Engineer: The target is a winged helix-turn-helix domain-containing protein from Candidatus Marinimicrobia: MSKMKITQCSQVLNHMLNFGGITSMQAFKAYGITRLSARIHDLEKAGFEISHEVVVQDDGIHYTRYKLKKEYSLGDYIKNRVAKELG

The starting design is a 79-residue minibinder: SAQELRDEQESAMTEAFVRQVFREAQRVAREIVRAGGTLRELRAVAKVFRKLMRYLTRPADAPAADGDAPNAADLDSDQ

This is the structural model for those sequences.
């Protein structure tokens, strides 16, 4: 018998939906994800629109915060993808 | 053990998220039926849901591939 597990994409998506955005530090500390940008790329291929915001700190160090571009539900995403599927 | 309990709690919360995705797909399907939608529209919901689940789940007995490269089959194809 096989069981299903969620992917790192699920963890990233859920985090953005619940907390508004995600950074590499957050992804690593919360989920052990070491390649957040690759997971974001996967989600973009699935049709999620994600902003890549570069945050520059006072010391010149910067990092990227990833956010869903629109404040929409999973239902809104599904409706949009259905529309594209229909043409 | 406490570790095993935490692992099961994380799995349960994760499964709750996947169930939420399924419930949202069902909600969209019900809206289509209520609006007098076609079977083609309902099949599109099912197809979108299946595609999304490929990104959100994997078989537990598959090789451990967390942190793996993007799915190459989806890089340049919308089939």
């Amino acid at each position: 018998m096989s069981k299903m597990k969620i992917t790192q994409c699920s963890q990233v998506l859920n985090h953005m939906l619940n907390f508004g955005g995600i950074t590499s530090m957050q992804a690593f500390k919360a989920y052990g994800i070491t390649r957040l940008s690759a997971r974001i790329h996967d989600l973009e291929k699935a049709g999620f629109e994600i902003s890549h915001e570069v945050v520059v700190q006072d010391d010149g160090i910067h990092y990227t915060r990833y956010k869903l571009k629109k404040e929409y539900s999973l239902g809104d995403y599904i409706k949009n993808r259905v529309a594209k599927e229909l043409g | 053990s406490a570790q095993e309990l935490r692992d099961e709690q994380e799995s349960a919360m994760t499964e709750a998220f996947v169930r939420q995705v399924f419930r949202e797909a069902q909600r969209v399907a019900r809206e289509i039926v209520r609006a007098g939608g076609t079977l083609r529209e309902l099949r599109a919901v099912a197809k979108v849901f299946r595609k999304l689940m490929r990104y959100l789940t994997r078989p537990a007995d598959a090789p451990a591939a967390d942190g793996d490269a993007p799915n190459a089959a989806d890089l340049d194809s919308d089939q």

How does it sit?

Analyst: Every structure here, and every gain, loss or unchanged result, is a computed estimate rather than a measurement. The binder's first helix lies against the target's Ile6, Ser10 and Asn14 and reaches its Leu74 and Lys79. The second follows the target from Leu86 toward Tyr77 and Ala46. A short binder strand then pairs with the target's backbone at Lys5.

Engineer: The binder's Arg58 makes that pairing and rests on target Thr7. Is Arg58Ser deleterious to binding?

Analyst: No, it is predicted to be neutral. The pose shifts and the Thr7 contact goes, but serine keeps the backbone bond, which probably matters more.

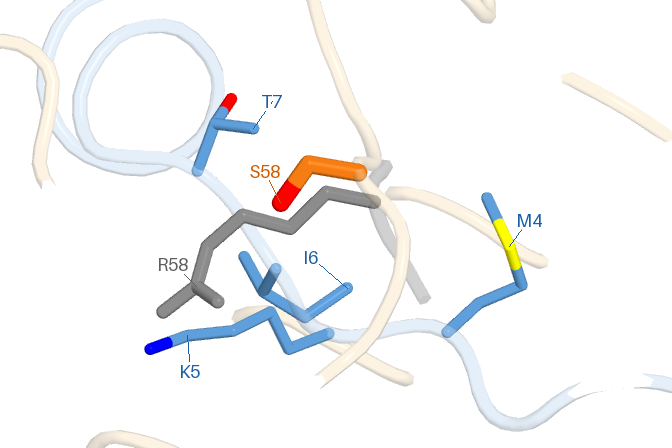
Arg58Ser beside target Lys5 and Thr7, with the old side chain gray, the new one orange and target residues blue. The close-ups each come from a single predicted structure, whose polar contacts are dashed; the discussion ignores those that don't recur across predictions.

Engineer: Binder Asp61, in a loop, grazes target Ser2 and Lys3. Is binding gained or reduced with Asp61Thr?

Analyst: Neither; predicted binding is unchanged. Threonine has no lasting contact, and there was apparently little to lose.

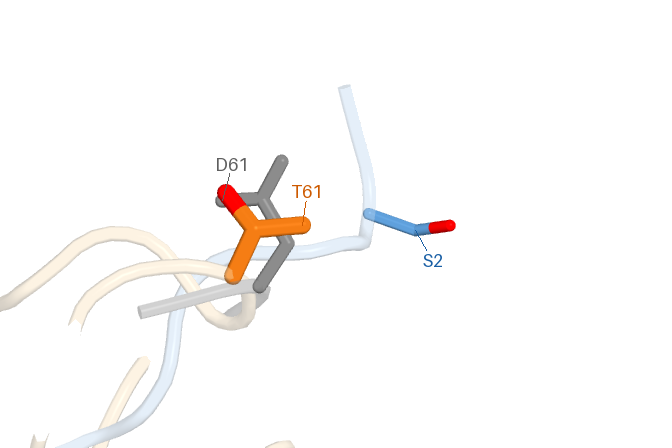
Asp61Thr near target Ser2.

Engineer: In the binder's second helix, Leu56 sits against target Ser10, and its backbone hydrogen-bonds to Thr7 and Ser10. Does Leu56Val strengthen the binder's hold?

Analyst: No, predicted binding gets far weaker, and no reliable pose emerges. Valine branches close to the backbone and may disturb the geometry those bonds need.

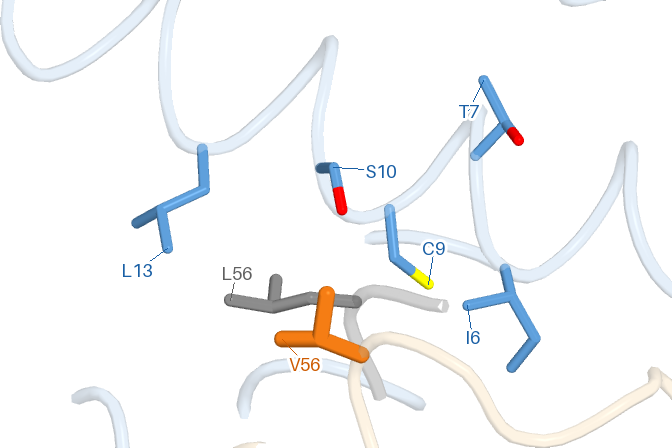
Leu56Val with target Thr7, Cys9 and Ser10.

Engineer: Val48, in the same helix, contacts target Arg81 and Val82. Does Val48Pro strengthen binding?

Analyst: No, modelled binding gets much weaker. Proline only brushes Arg81, the pose shifts, and binder Lys51 loses its salt bridge to target Glu85. Lacking an amide hydrogen, proline probably distorts the helix.

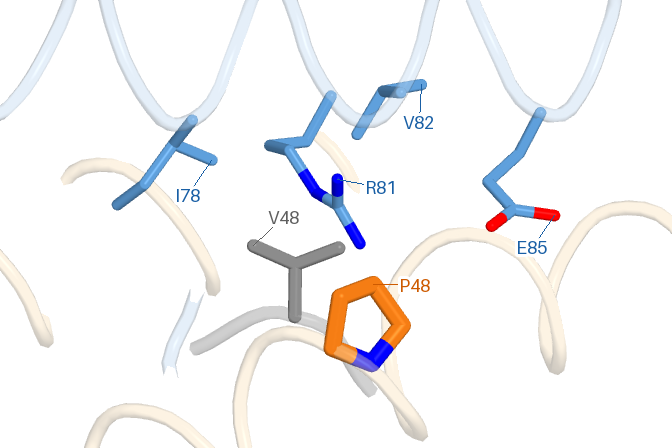
Val48Pro facing target Arg81 and Val82.

Engineer: Phe17, in the binder's first helix, covers target Ser10, Leu13 and Asn14. Rate Phe17Lys as positive, negative or null for affinity.

Analyst: Strongly negative, by prediction. The binder has no dependable placement, plausibly because a flexible, charged chain cannot replace a broad nonpolar ring on this patch.

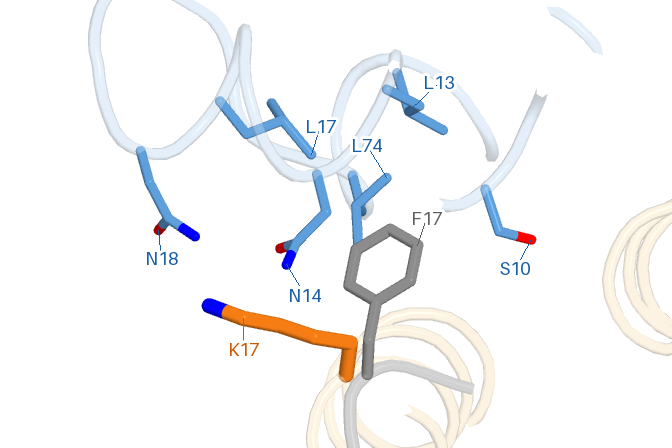
Phe17Lys laid onto the earlier pose, by target Ser10, Leu13 and Asn14.

Engineer: The binder's second helix sets Leu52 against target Phe48 and Tyr77. Is Leu52Ile deleterious?

Analyst: Yes, it is predicted to be. In a shifted pose, isoleucine only skims target Tyr77 and Ile78, while binder Lys51 nears the target's similarly charged Arg81. Shape seems to count as well as hydrophobicity.

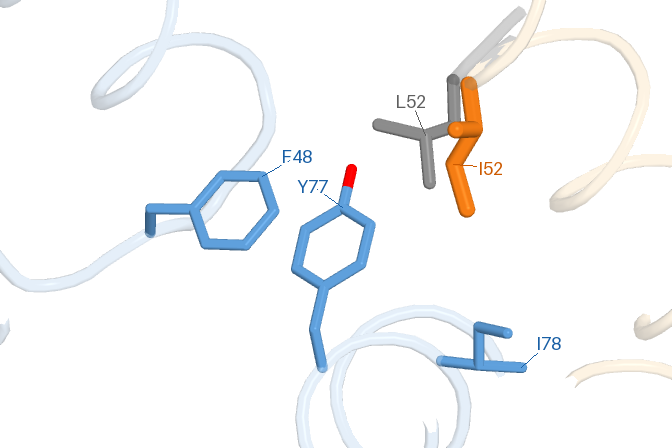
Leu52Ile with target Phe48, Tyr77 and Ile78.

Engineer: Glu41, earlier in that helix, leans on target Leu86. Is binding gained or reduced with Glu41Asp?

Analyst: Neither, as computed. The shorter aspartate hardly reaches target Val82 and Leu86, suggesting this contact is dispensable. The starting design remains the current lead.

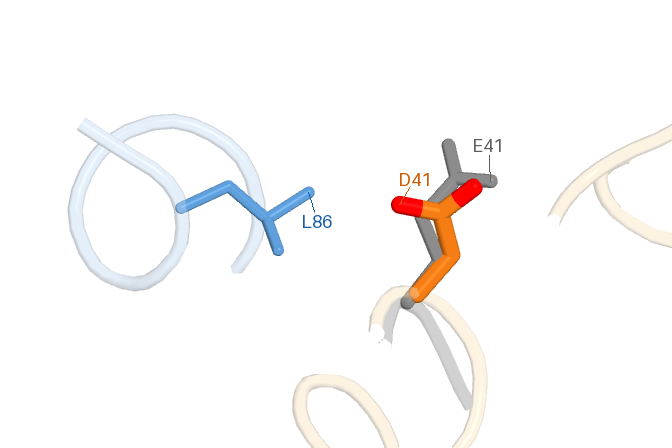
Glu41Asp beside target Leu86.

Engineer: This trial pairs Thr14Glu with Asn71Asp. The binder's first-helix Thr14 touches target Ile6, while its loop residue Asn71 has no stable partner. Does the pair strengthen the hold?

Analyst: Yes, it strengthens predicted binding, and both replacements enter the current lead. Glu14 keeps the Ile6 contact and forms a salt bridge with target Lys5; Asp71 stays unengaged. Binder Glu24 and Asp66 also gain hydrogen bonds to target Gly75 and Arg39, respectively. The charge pairing is a plausible cause, but neither replacement is tested alone.

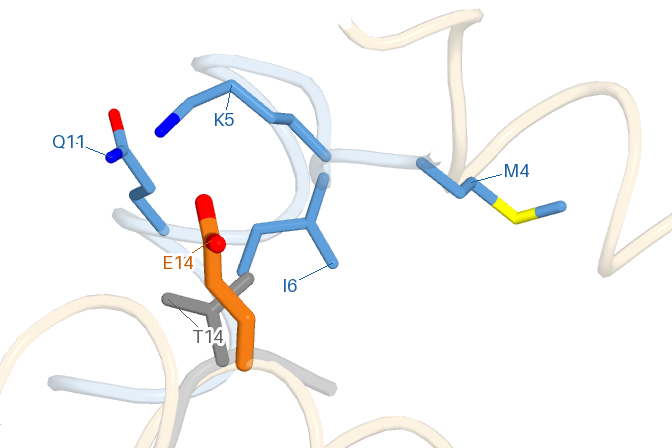
Thr14Glu with target Lys5 and Ile6.

Engineer: Binder Glu15 has no steady contact, while Leu56 bonds to target Thr7 and Ser10. Does Glu15Asp with Leu56His strengthen binding?

Analyst: No, predicted binding is weaker than the current lead's. The pose moves, His56's backbone bonds to target Gln11 instead, and binder Glu14 loses target Lys5 and Ile6. As with valine, leucine's fit may be missed, though Glu15Asp could contribute.

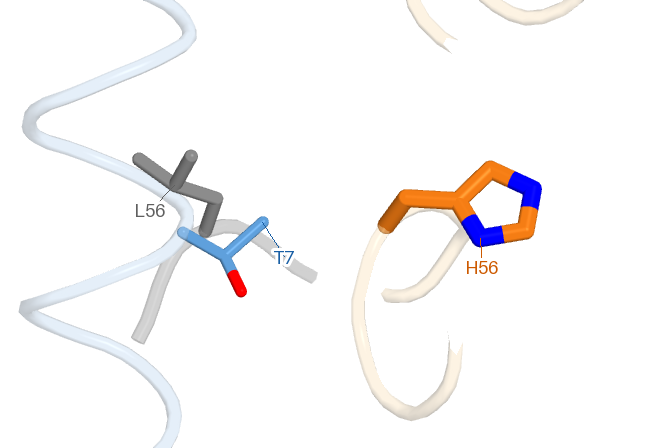
Leu56His near target Thr7, with the old binder laid onto the new pose.

Engineer: Ser11, in the binder's first helix, makes no lasting contact. Is Ser11Leu positive, negative or null for affinity?

Analyst: Null is the expectation. Leucine reaches target Lys3, but that contact is probably too peripheral to matter.

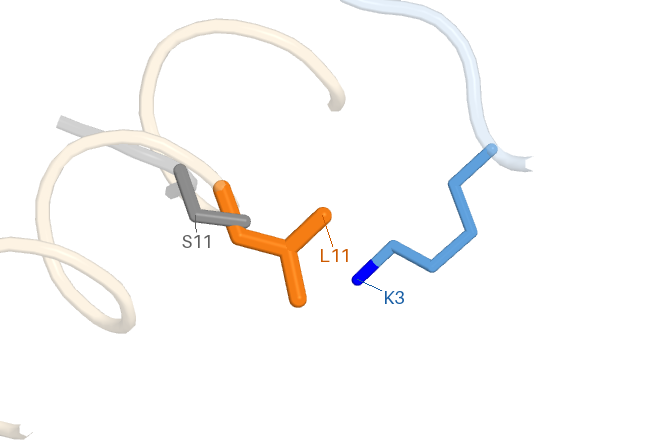
Ser11Leu beside target Lys3.

Engineer: The binder's loop residue Ala60 touches target Lys3 and Lys5 and pairs backbones with Lys3. Is Ala60Glu deleterious?

Analyst: No, it is computed as neutral. Those contacts persist, but glutamate forms no salt bridge with either lysine, which may be why its charge adds nothing.

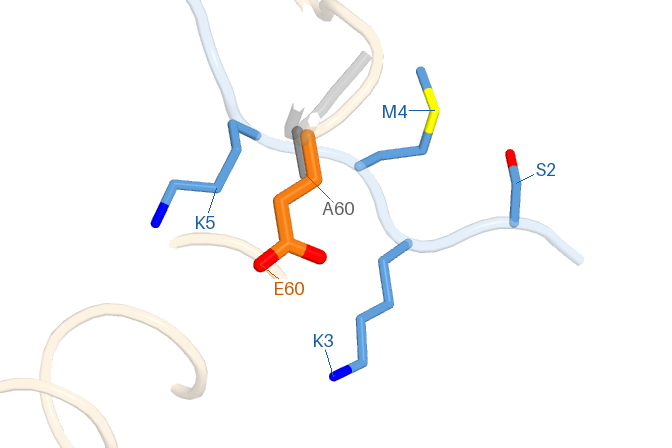
Ala60Glu with target Lys3 and Lys5.

Engineer: Binder Phe17 now covers target Ile6, Ser10, Leu13 and Asn14, and binder Glu41 meets target Leu86. Is binding gained or reduced with Phe17Leu plus Glu41Trp?

Analyst: Greatly reduced, in the prediction. Leu17 retains only Ser10, Trp41 lies on target Val82 and Leu86, and the salt bridge to target Lys5 disappears. Losing the ring would fit the Phe17Lys result, although tryptophan's part cannot be separated.

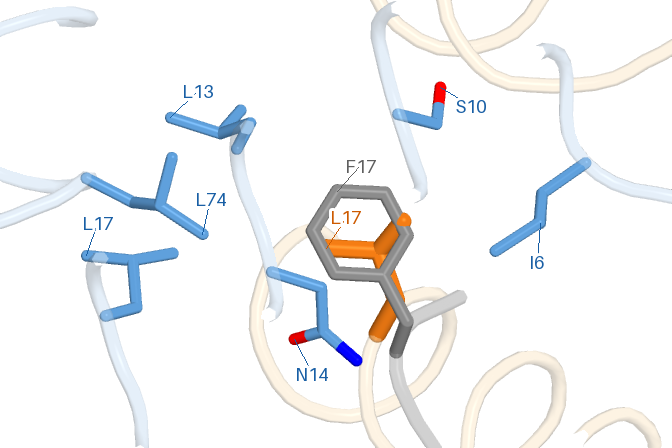
Phe17Leu among target Ile6, Ser10, Leu13 and Asn14.

Engineer: The binder's second-helix Lys47 forms a salt bridge with target Glu85, and its loop residue Gly67 grazes target Arg39. Does Lys47Glu with Gly67Arg strengthen the hold?

Analyst: No, predicted binding stays roughly where it was. Glu47 puts a negative charge beside Glu85, and Arg67 finds no steady partner. That bridge seems expendable, perhaps because binder Lys51 also pairs with Glu85.

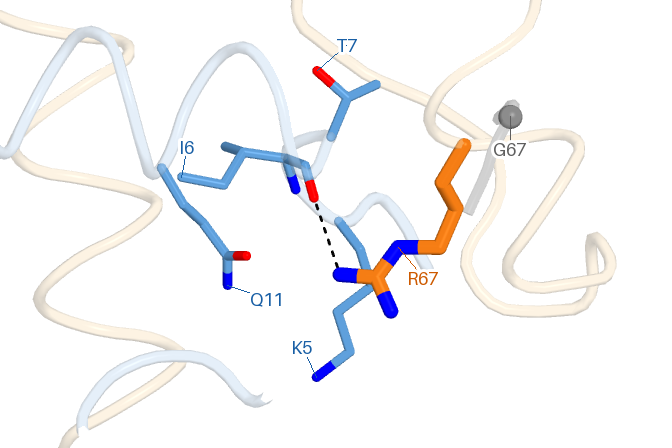
Gly67Arg with target Lys5, Thr7 and Gln11, the old binder laid onto the new pose.

Engineer: Starting again from Lys47 bridging to target Glu85, does Lys47Arg strengthen binding?

Analyst: No, modelled binding stays about the same. Arginine preserves the bridge amid small packing changes nearby, again suggesting a tolerant position.

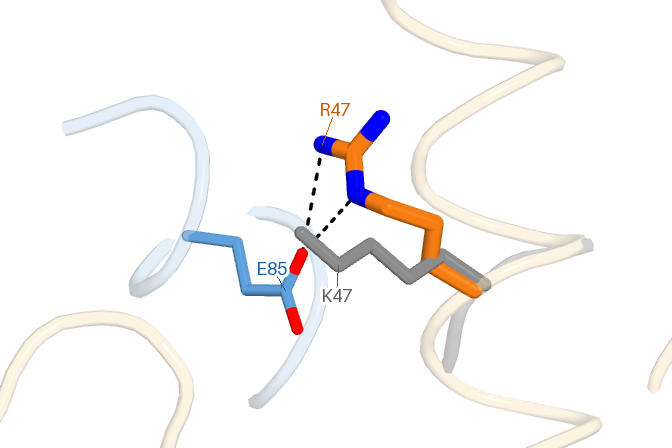
Lys47Arg facing target Glu85.

Engineer: Tyr55, in the binder's second helix, hydrogen-bonds to the backbone of target Asp42 and touches its Ala46. Rate Tyr55Phe as positive, negative or null.

Analyst: Positive for predicted affinity, so it joins the current lead. Phenylalanine gives up the Asp42 bond but nestles against target Cys9, Leu43 and Ala46, and its backbone bonds to target Thr7. Removing the hydroxyl probably lets the ring settle into a mostly nonpolar pocket.

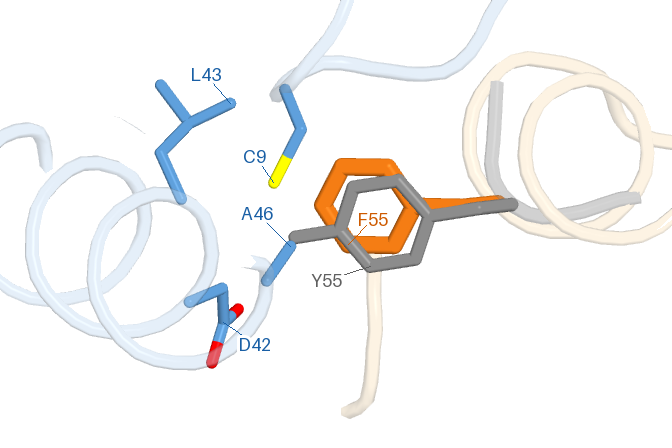
Tyr55Phe among target Cys9, Asp42, Leu43 and Ala46.

Engineer: The binder's loop residue Ala69 has no regular target contact. Is Ala69Glu deleterious?

Analyst: No, it is predicted to be neutral. Glutamate finds no partner either and presumably stays in solvent.

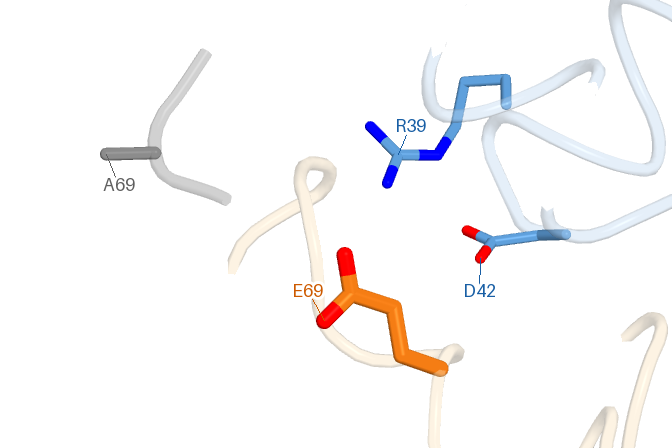
Ala69Glu with target Arg39 and Asp42, the old binder laid onto the new pose.

Engineer: In the current lead, Ala60 touches target Ser2, Lys3 and Lys5 and still pairs with Lys3. Is binding gained or reduced with Ala60Glu here?

Analyst: Neither; computed binding is unchanged. Glutamate loses Ser2 but keeps the lysines and the backbone bond, which needs no particular side chain. Binder Leu75 and Asp76 pick up bonds to target Arg81 without evident benefit.

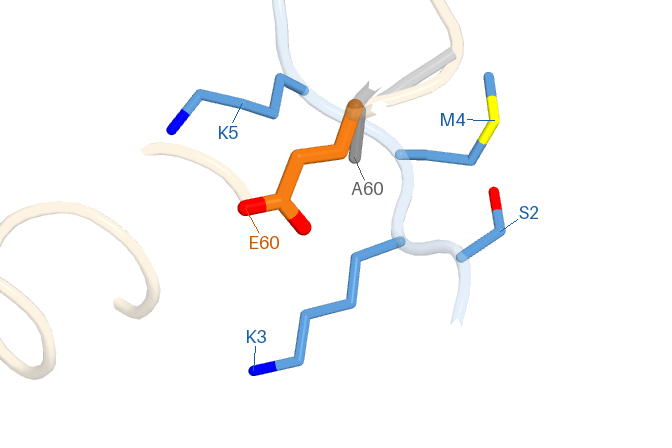
Ala60Glu alongside target Ser2, Lys3 and Lys5.

Engineer: Gln20, in the binder's first helix, rests on target Leu74. Does Gln20Asn strengthen the hold?

Analyst: No, expected binding stays about level. The shorter asparagine scarcely reaches Leu74, so that contact probably contributes little.

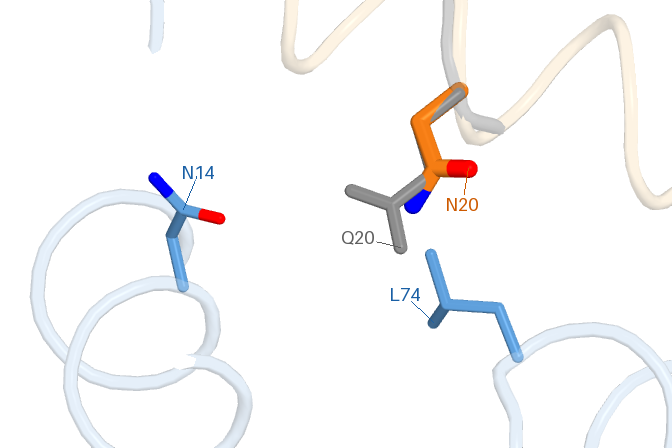
Gln20Asn with target Asn14 and Leu74.

Engineer: Which design is best overall?

Analyst: The one carrying Thr14Glu, Tyr55Phe and Asn71Asp. It is predicted to bind far better than the start, with a confidently modelled interface: SAQELRDEQESAMEEAFVRQVFREAQRVAREIVRAGGTLRELRAVAKVFRKLMRFLTRPADAPAADGDAPDAADLDSDQ

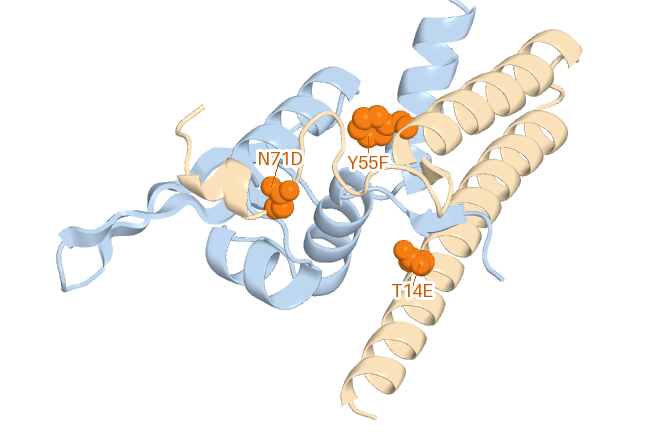
The final complex, with the target pale blue, the binder pale orange and the changed side chains as orange spheres.

Engineer: What does this target want from a binder?

Analyst: The predictions favor well-fitted nonpolar side chains: the binder's Phe17 over target Ile6, Ser10 and Asn14, its Phe55 against target Cys9, Leu43 and Ala46, and its Val48 and Leu52 along the target's Tyr77 to Val82. They favor keeping binder Leu56 and the backbone pairing with target Lys3, Lys5 and Thr7. Glutamate at binder position 14, facing target Lys5, looks useful, though its gain comes together with Asn71Asp.

The loop positions tried and binder positions 11, 20, 47 and 58 accept their replacements without predicted gain. The changes to avoid are losing the ring at binder position 17, putting proline in the helix at 48, and swapping leucine for a beta-branched residue at 52 or 56.